Designing a minibinder against a DUF960 protein

A tryptophan, the only one in the target sequence, sits on a helix among greasy and acidic neighbors. That helix, with nearby strands and loops, formed the site for a 74-residue minibinder against a DUF960 domain-containing protein from Eubacteriales. Every structure and verdict on binding here was computed, not measured.

Target sequence: MFDRERYLTKGVAKEIEVEMQILLWSLVDNLQPPKDYLQVFELLKLSNGSTRIVHTQEEPEYRSEISVDIEVSKERLKIFIIDSGEYSTMLLSSEY

Starting binder: QNLNRLTVRMFPLPDGFRAEIEALGRRVTQIELLNPEQRYSDAELRRIAERVARIFGSLAAKEGVKEVRAEFIQ

In silico complex, binder last:
Amino acid sequence: MFDRERYLTKGVAKEIEVEMQILLWSLVDNLQPPKDYLQVFELLKLSNGSTRIVHTQEEPEYRSEISVDIEVSKERLKIFIIDSGEYSTMLLSSEY
Amino acid sequence: QNLNRLTVRMFPLPDGFRAEIEALGRRVTQIELLNPEQRYSDAELRRIAERVARIFGSLAAKEGVKEVRAEFIQ
């Protein structure tokens, strides 16, 4: 799971810096198996210019939270990483 | 002293790049990002690799990472 080609949408390319894209993928790669096909990331802009990342999956239930010095343009963004079997995609929740 | 290193390797591709991140003797992630509408210059990829190394190194400091390295592979 999440071991085939990885794609991103135009919306992610415009809203999410490459450094953040790499980080979000690494959080999936370092998650202990078994992994849910749907990985959810909430990016929250902090007052100091950093971003809080809340990573969740439903089954098995998992939640983690980290803060990083990577800016986001909006106060809040929700990102999905979805495994479709033959490939995986990073997309904005608004693009689903 | 050299045992506690995180390395980011950045490989340009015709329509994107591949990034490999290793720390403490293991692969943290390997990712190809393909976007045919966006081309990355060598300078942009070097800057991205350096920033990624600093970010991941800071996150992994609690696990004993003390040195970061960014490599651009032509």

In the starting model, the binder's helix laid I48, V52, I55, F56 and L59 against the target, with R51 beside the target's E19. The binder's third strand ran past the target's W25, S26, D29 and N30. All mutations below are in the binder, and each variant was compared with the parent sequence, the best design up to that point.

1. With T29N/V52I, the modelled interface deteriorated sharply. The binder's T29 had packed against the target's S26 and D29 and hydrogen-bonded to the latter, while V52 had rested on the target's E19 and I22. The variant had no reliable docked structure, and either mutation could have been responsible.

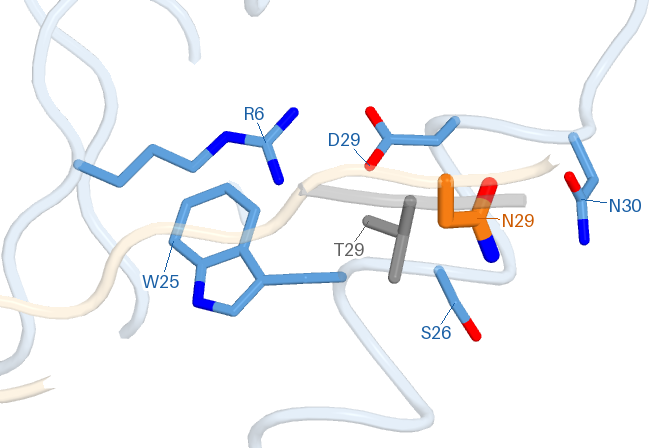
T29N near the target's S26, D29 and N30, with the old side chain in gray, the new one in orange and target residues in blue. Throughout, dashed lines are the polar contacts of just the one model drawn; the description keeps to bonds found in a majority of the models.

2. A19G/L33F also brought a large deterioration. The binder's A19 had grazed the target's I22, and L33 had leaned on its Q21. No dependable binding mode emerged. Glycine may have loosened the second strand, or phenylalanine may have crowded the third.

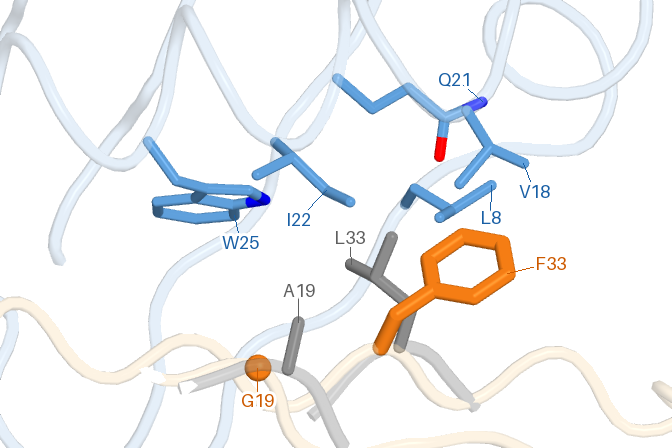
L33F and A19G with the target's V18, Q21, I22 and W25.

3. F11Y/V52L improved the modelled interface greatly and became the parent sequence. Position 11, on the first strand, made no lasting target contact either way. L52 kept valine's partners, the target's E19 and I22, and the binder's L33 now reached I22 too, though T29 stopped packing on the target's D29. Leucine's longer reach plausibly filled the space better, but its effect was not isolated.

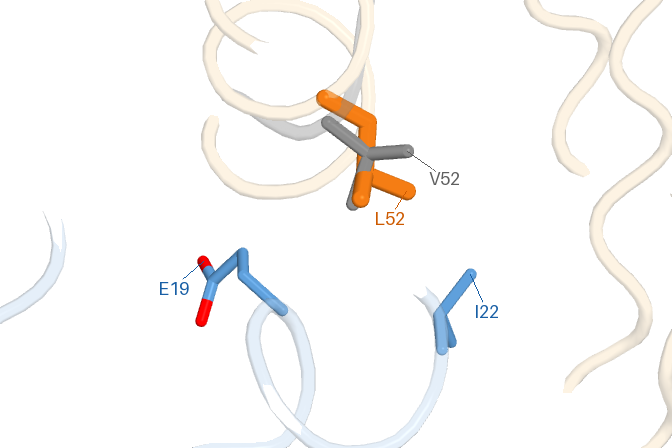
V52L beside the target's E19 and I22.

4. The modelled interface deteriorated with V28L/E63A. L28 kept the strand's backbone hydrogen bond to the target's N30 and added packing against it. Loop position 63 had no persistent contact before or after. These contacts did not explain the decline.

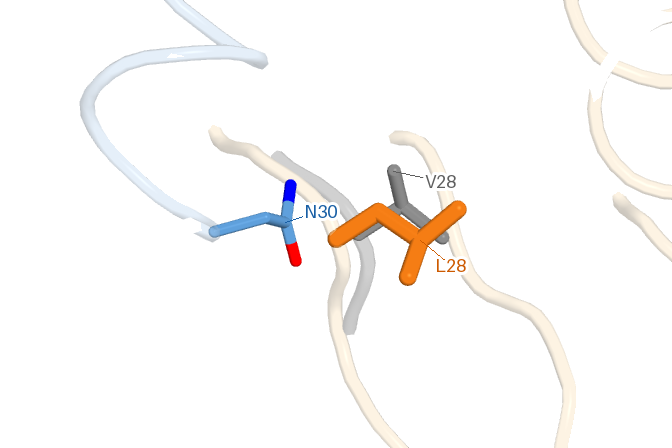
V28L next to the target's N30.

5. I21A/L52R caused a steep deterioration. The binder's I21, on the second strand, had only brushed the target's I22, whereas L52 had packed against it and E19. The variant could not be placed with confidence. Arginine might seem a match for glutamate, but it would also bring charge against a hydrophobic isoleucine.

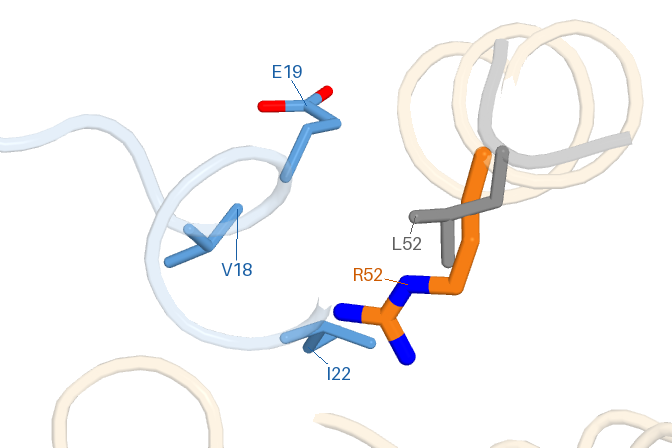
L52R near the target's V18, E19 and I22, with the variant laid onto the earlier design's pose.

6. For L24F/I31L, the modelled interface deteriorated badly. Loop position 24 had no regular target contact, and L31 touched the target's I22 and W25 just as isoleucine had. However, the binder's L33 traded the target's I22 for L8, and I55 lost the target's E19, suggesting that the packing had shifted.

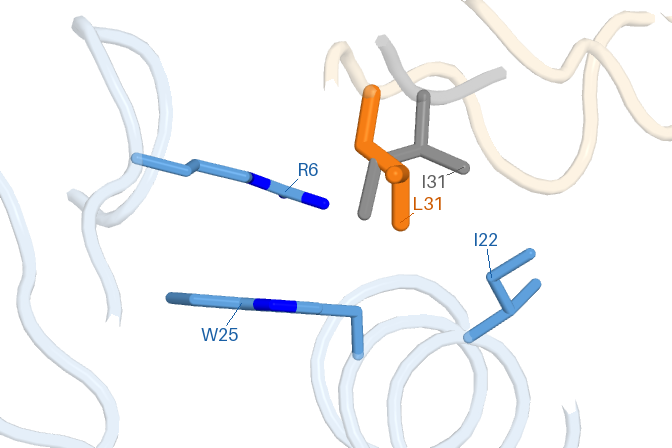
I31L with the target's R6, I22 and W25.

7. F17M/L52N led to a severe deterioration. The binder's F17, on the second strand, had covered the target's V18 and I22, and L52 had covered E19 and I22. Exchanging a ring for a flexible chain and a leucine for a polar amide probably weakened that hydrophobic cover, and no convincing complex was predicted.

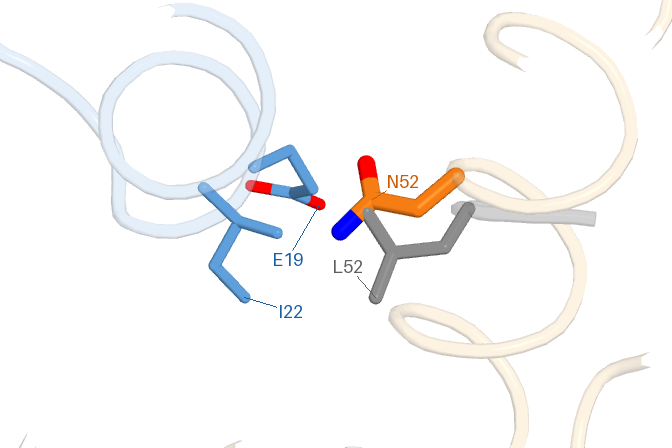
L52N beside the target's E19 and I22.

8. With V28L/I31M/L33V, the modelled interface improved, giving a new parent sequence. Along the third strand, L28 retained the backbone bond to the target's N30, M31 stayed on its I22 and W25, and V33 kept I22 while giving up V18. The binder's I55 lost the target's E19. Flexible methionine and compact valine may have fitted together better, though the contacts showed no obvious gain. V28L had now featured in both a loss and a win, so its own effect remained unclear.

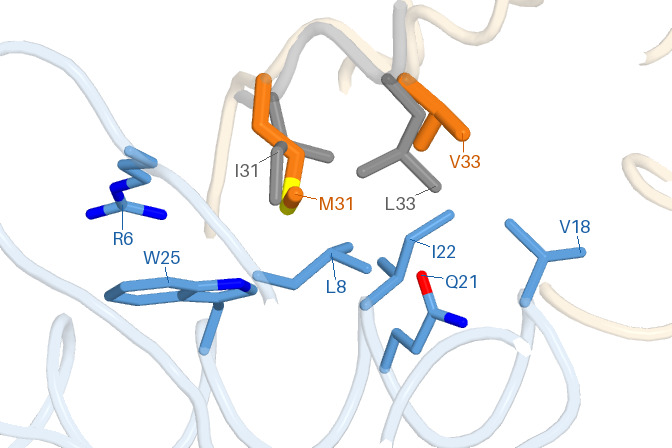
I31M and L33V with the target's V18, Q21, I22 and W25.

9. The modelled interface deteriorated heavily with F17I/L28R/R51K. The binder's R51 had formed salt bridges with the target's E17 and E19, packed on E19 and I70, and hydrogen-bonded to the backbone of D69. Lysine keeps the charge but lacks arginine's broad fan of hydrogen-bond donors. With the ring at 17 gone and a charge added at 28, though, the lack of a credible complex had several possible causes.

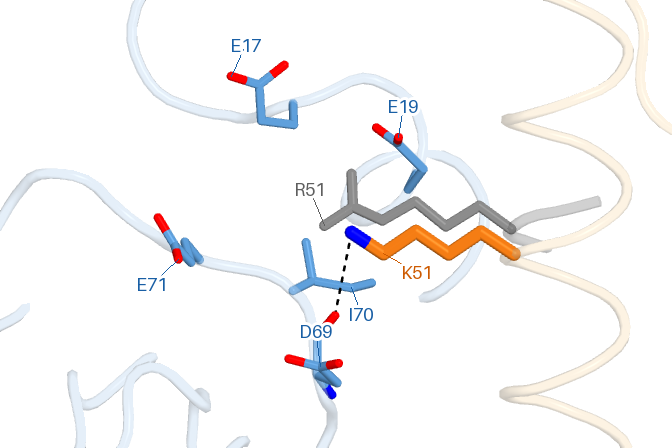
R51K among the target's E17, E19, D69 and I70.

10. R51E/I55L produced a major deterioration. Glutamate put a negative charge where arginine had paired with the target's E17 and E19, which would be expected to repel them. Leucine also reshaped the helix position that had touched the target's I70. The binder's placement became uncertain.

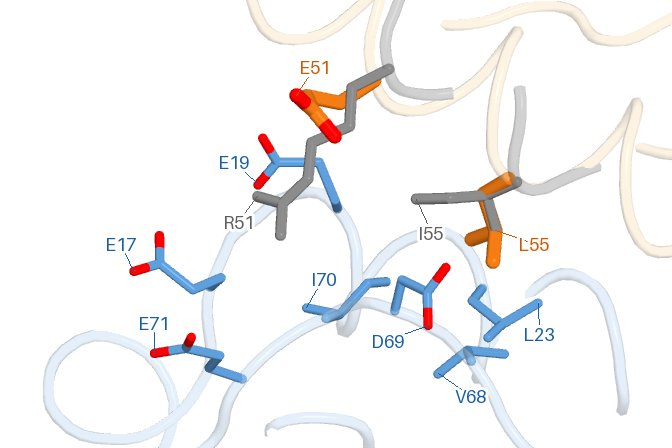
R51E and I55L with the target's E17, E19, V68 and I70.

11. After R26N/L28M, the modelled interface deteriorated substantially. M28 preserved the backbone bond to the target's N30, but N26 lost the hydrogen bond that the binder's R26 had made to that same residue. Asparagine was probably too short to reach.

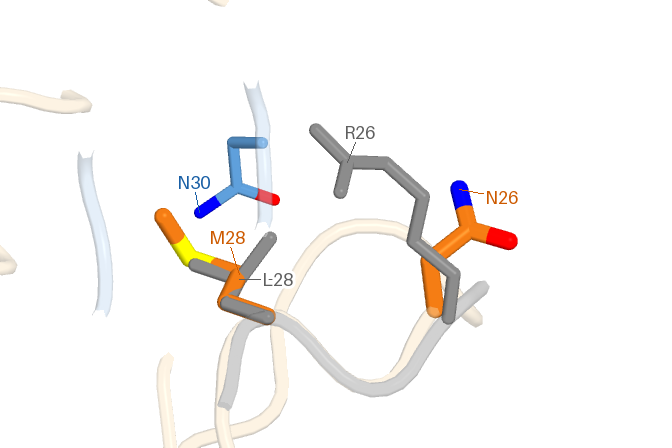
L28M and R26N near the target's N30.

12. L28F/R51Y/L52N deteriorated the modelled interface drastically. The backbone bond from position 28 to the target's N30 need not depend on the side chain, but the other mutations removed the charge facing its E17 and E19 and the leucine on its I22. No trustworthy pose remained to tell these effects apart.

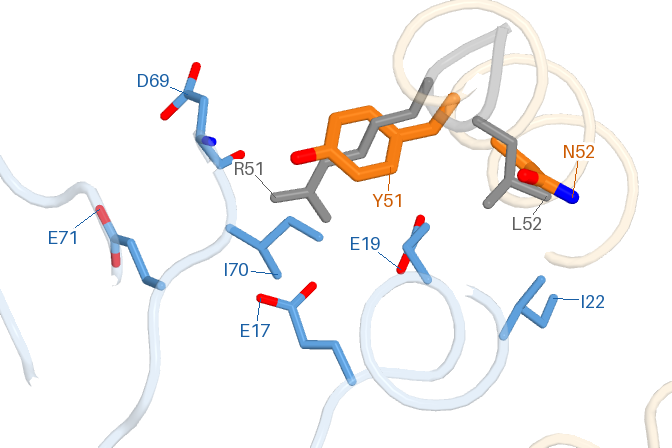
R51Y and L52N near the target's E17, E19 and I22, with the variant laid onto the earlier design's pose.

13. A large deterioration followed N35D/L52V/E67D. D35, in a loop, just grazed the target's A13, and position 67, on the fourth strand, made no steady contact. V52 still met the target's E19 and I22, but the binder's V33 lost I22, while its Y40 picked up the target's V18. This roughly mirrored variant 3, supporting the inference that leucine at 52 helped the neighboring strand pack.

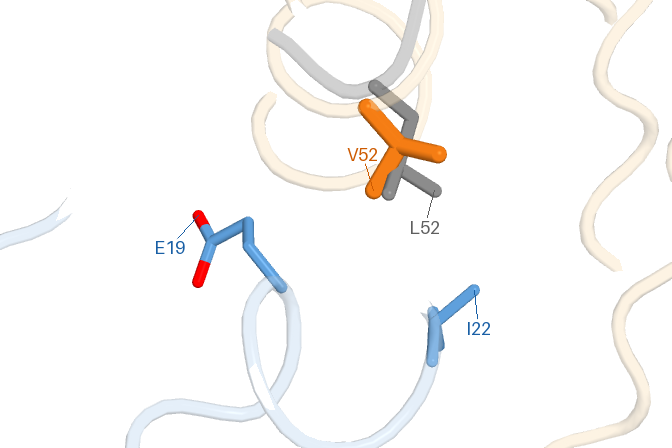
L52V beside the target's E19 and I22.

14. With A19R/F56Q, the modelled interface deteriorated steeply. The binder's F56 had spread from its helix across the target's I22, L23 and S26. Glutamine offered that largely greasy surface a polar group, while arginine added bulk and charge where A19 had skimmed I22. Either could explain why no firm pose was found.

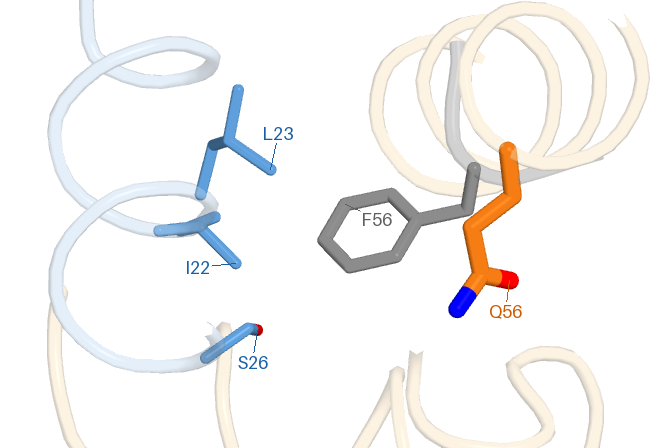
F56Q facing the target's I22, L23 and S26.

15. R51M/I55Y made for another severe deterioration. Methionine could mimic arginine's hydrocarbon stem but not its salt bridges to the target's E17 and E19, and tyrosine may have been too large where I55 had met the target's I70. The prediction settled on no clear arrangement.

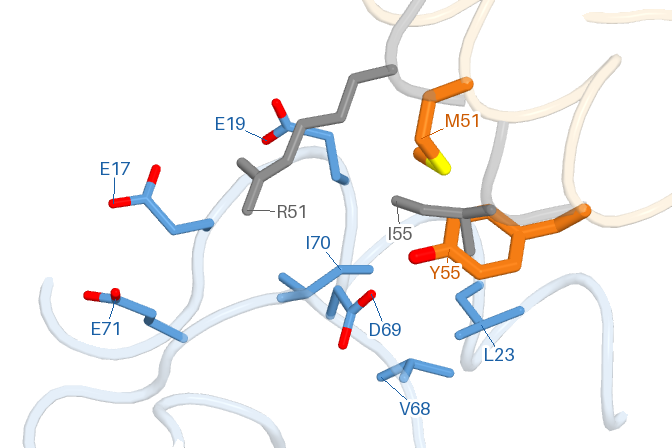
R51M and I55Y with the target's E17, E19, V68 and I70.

16. The modelled interface deteriorated greatly under R51Q/L52Y. Glutamine can donate hydrogen bonds but has no charge for the target's glutamates, and tyrosine may have overfilled leucine's place against the target's E19 and I22. Again, the docking was unreliable.

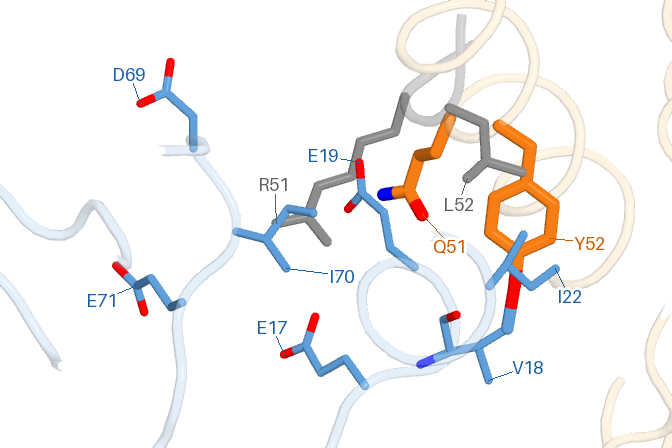
R51Q and L52Y near the target's E17, E19 and I22.

17. A19V/F72L improved the modelled interface and became the parent sequence. V19 packed against the target's I22, which alanine had scarcely reached, and valine also suits a strand. Position 72, on the fourth strand, had no consistent target contact. The gain came even though the binder's F56 lost I22 and T29 lost its hydrogen bond to the target's D29. V19 was the likelier contributor, but was not tested alone.

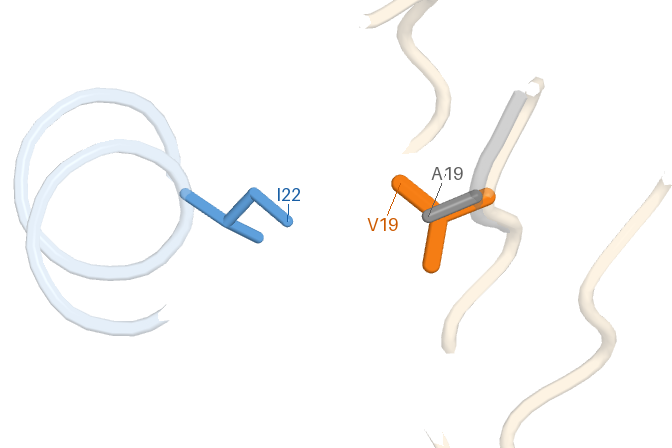
A19V against the target's I22.

18. With M31F/R51S, the modelled interface deteriorated sharply. F31 kept the target's I22 and W25 and added its R6. S51 still touched the target's E19 but lost both salt bridges and the bond to the D69 backbone. The binder's R47 paired with E19 and T29 regained the target's D29, yet V33 lost the target's V18 and I22, and I48 lost E19. The new contacts apparently could not compensate.

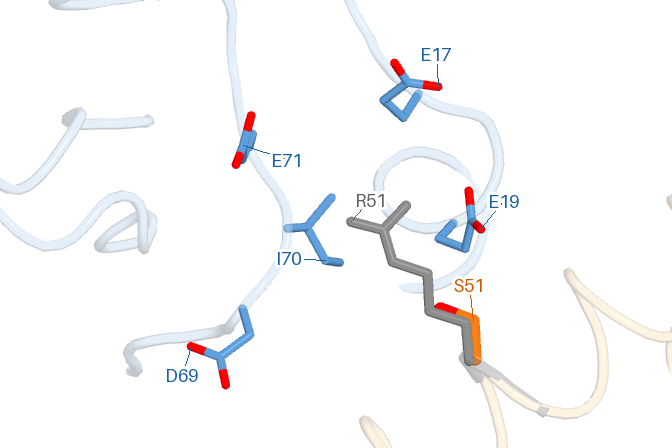
R51S among the target's E17, E19, D69 and I70.

The best design was variant 17, which carried F11Y/A19V/V28L/I31M/L33V/V52L/F72L. Its interface was confidently predicted and far better than that of the starting model.

Final binder: QNLNRLTVRMYPLPDGFRVEIEALGRRLTQMEVLNPEQRYSDAELRRIAERLARIFGSLAAKEGVKEVRAELIQ

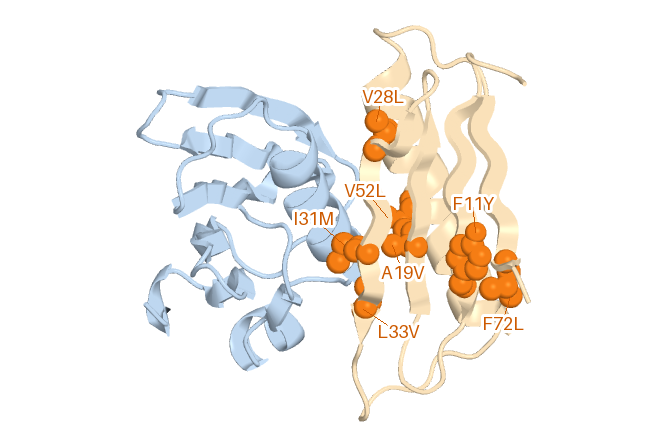
The whole final complex, with the target in pale blue, the binder in pale orange and side chains that differ from the start as orange spheres.

The predictions favored close hydrophobic packing around the target's I22, supplied by the binder's F17, V19, M31, V33 and L52, with M31 also meeting the target's W25. Along the binder's helix, they favored nonpolar side chains: I48 on the target's V18 and E19, F56 on its L23 and S26, and I55 and L59 on the stretch containing its I66, V68 and I70.

At the edges, the predictions favored two binder arginines, R51 for the target's E17, E19 and D69 backbone, and R26 for its N30. The backbone of the binder's L28 also bonded to N30, and T29 to the target's S26. Every variant that replaced R51 fared far worse, even with lysine, although each carried other mutations too. With that same caveat, the models argued against polar or charged side chains at binder positions 52 and 56, glycine or arginine at 19, a short side chain at 26, and new aromatic rings at 31, 33, 52 or 55.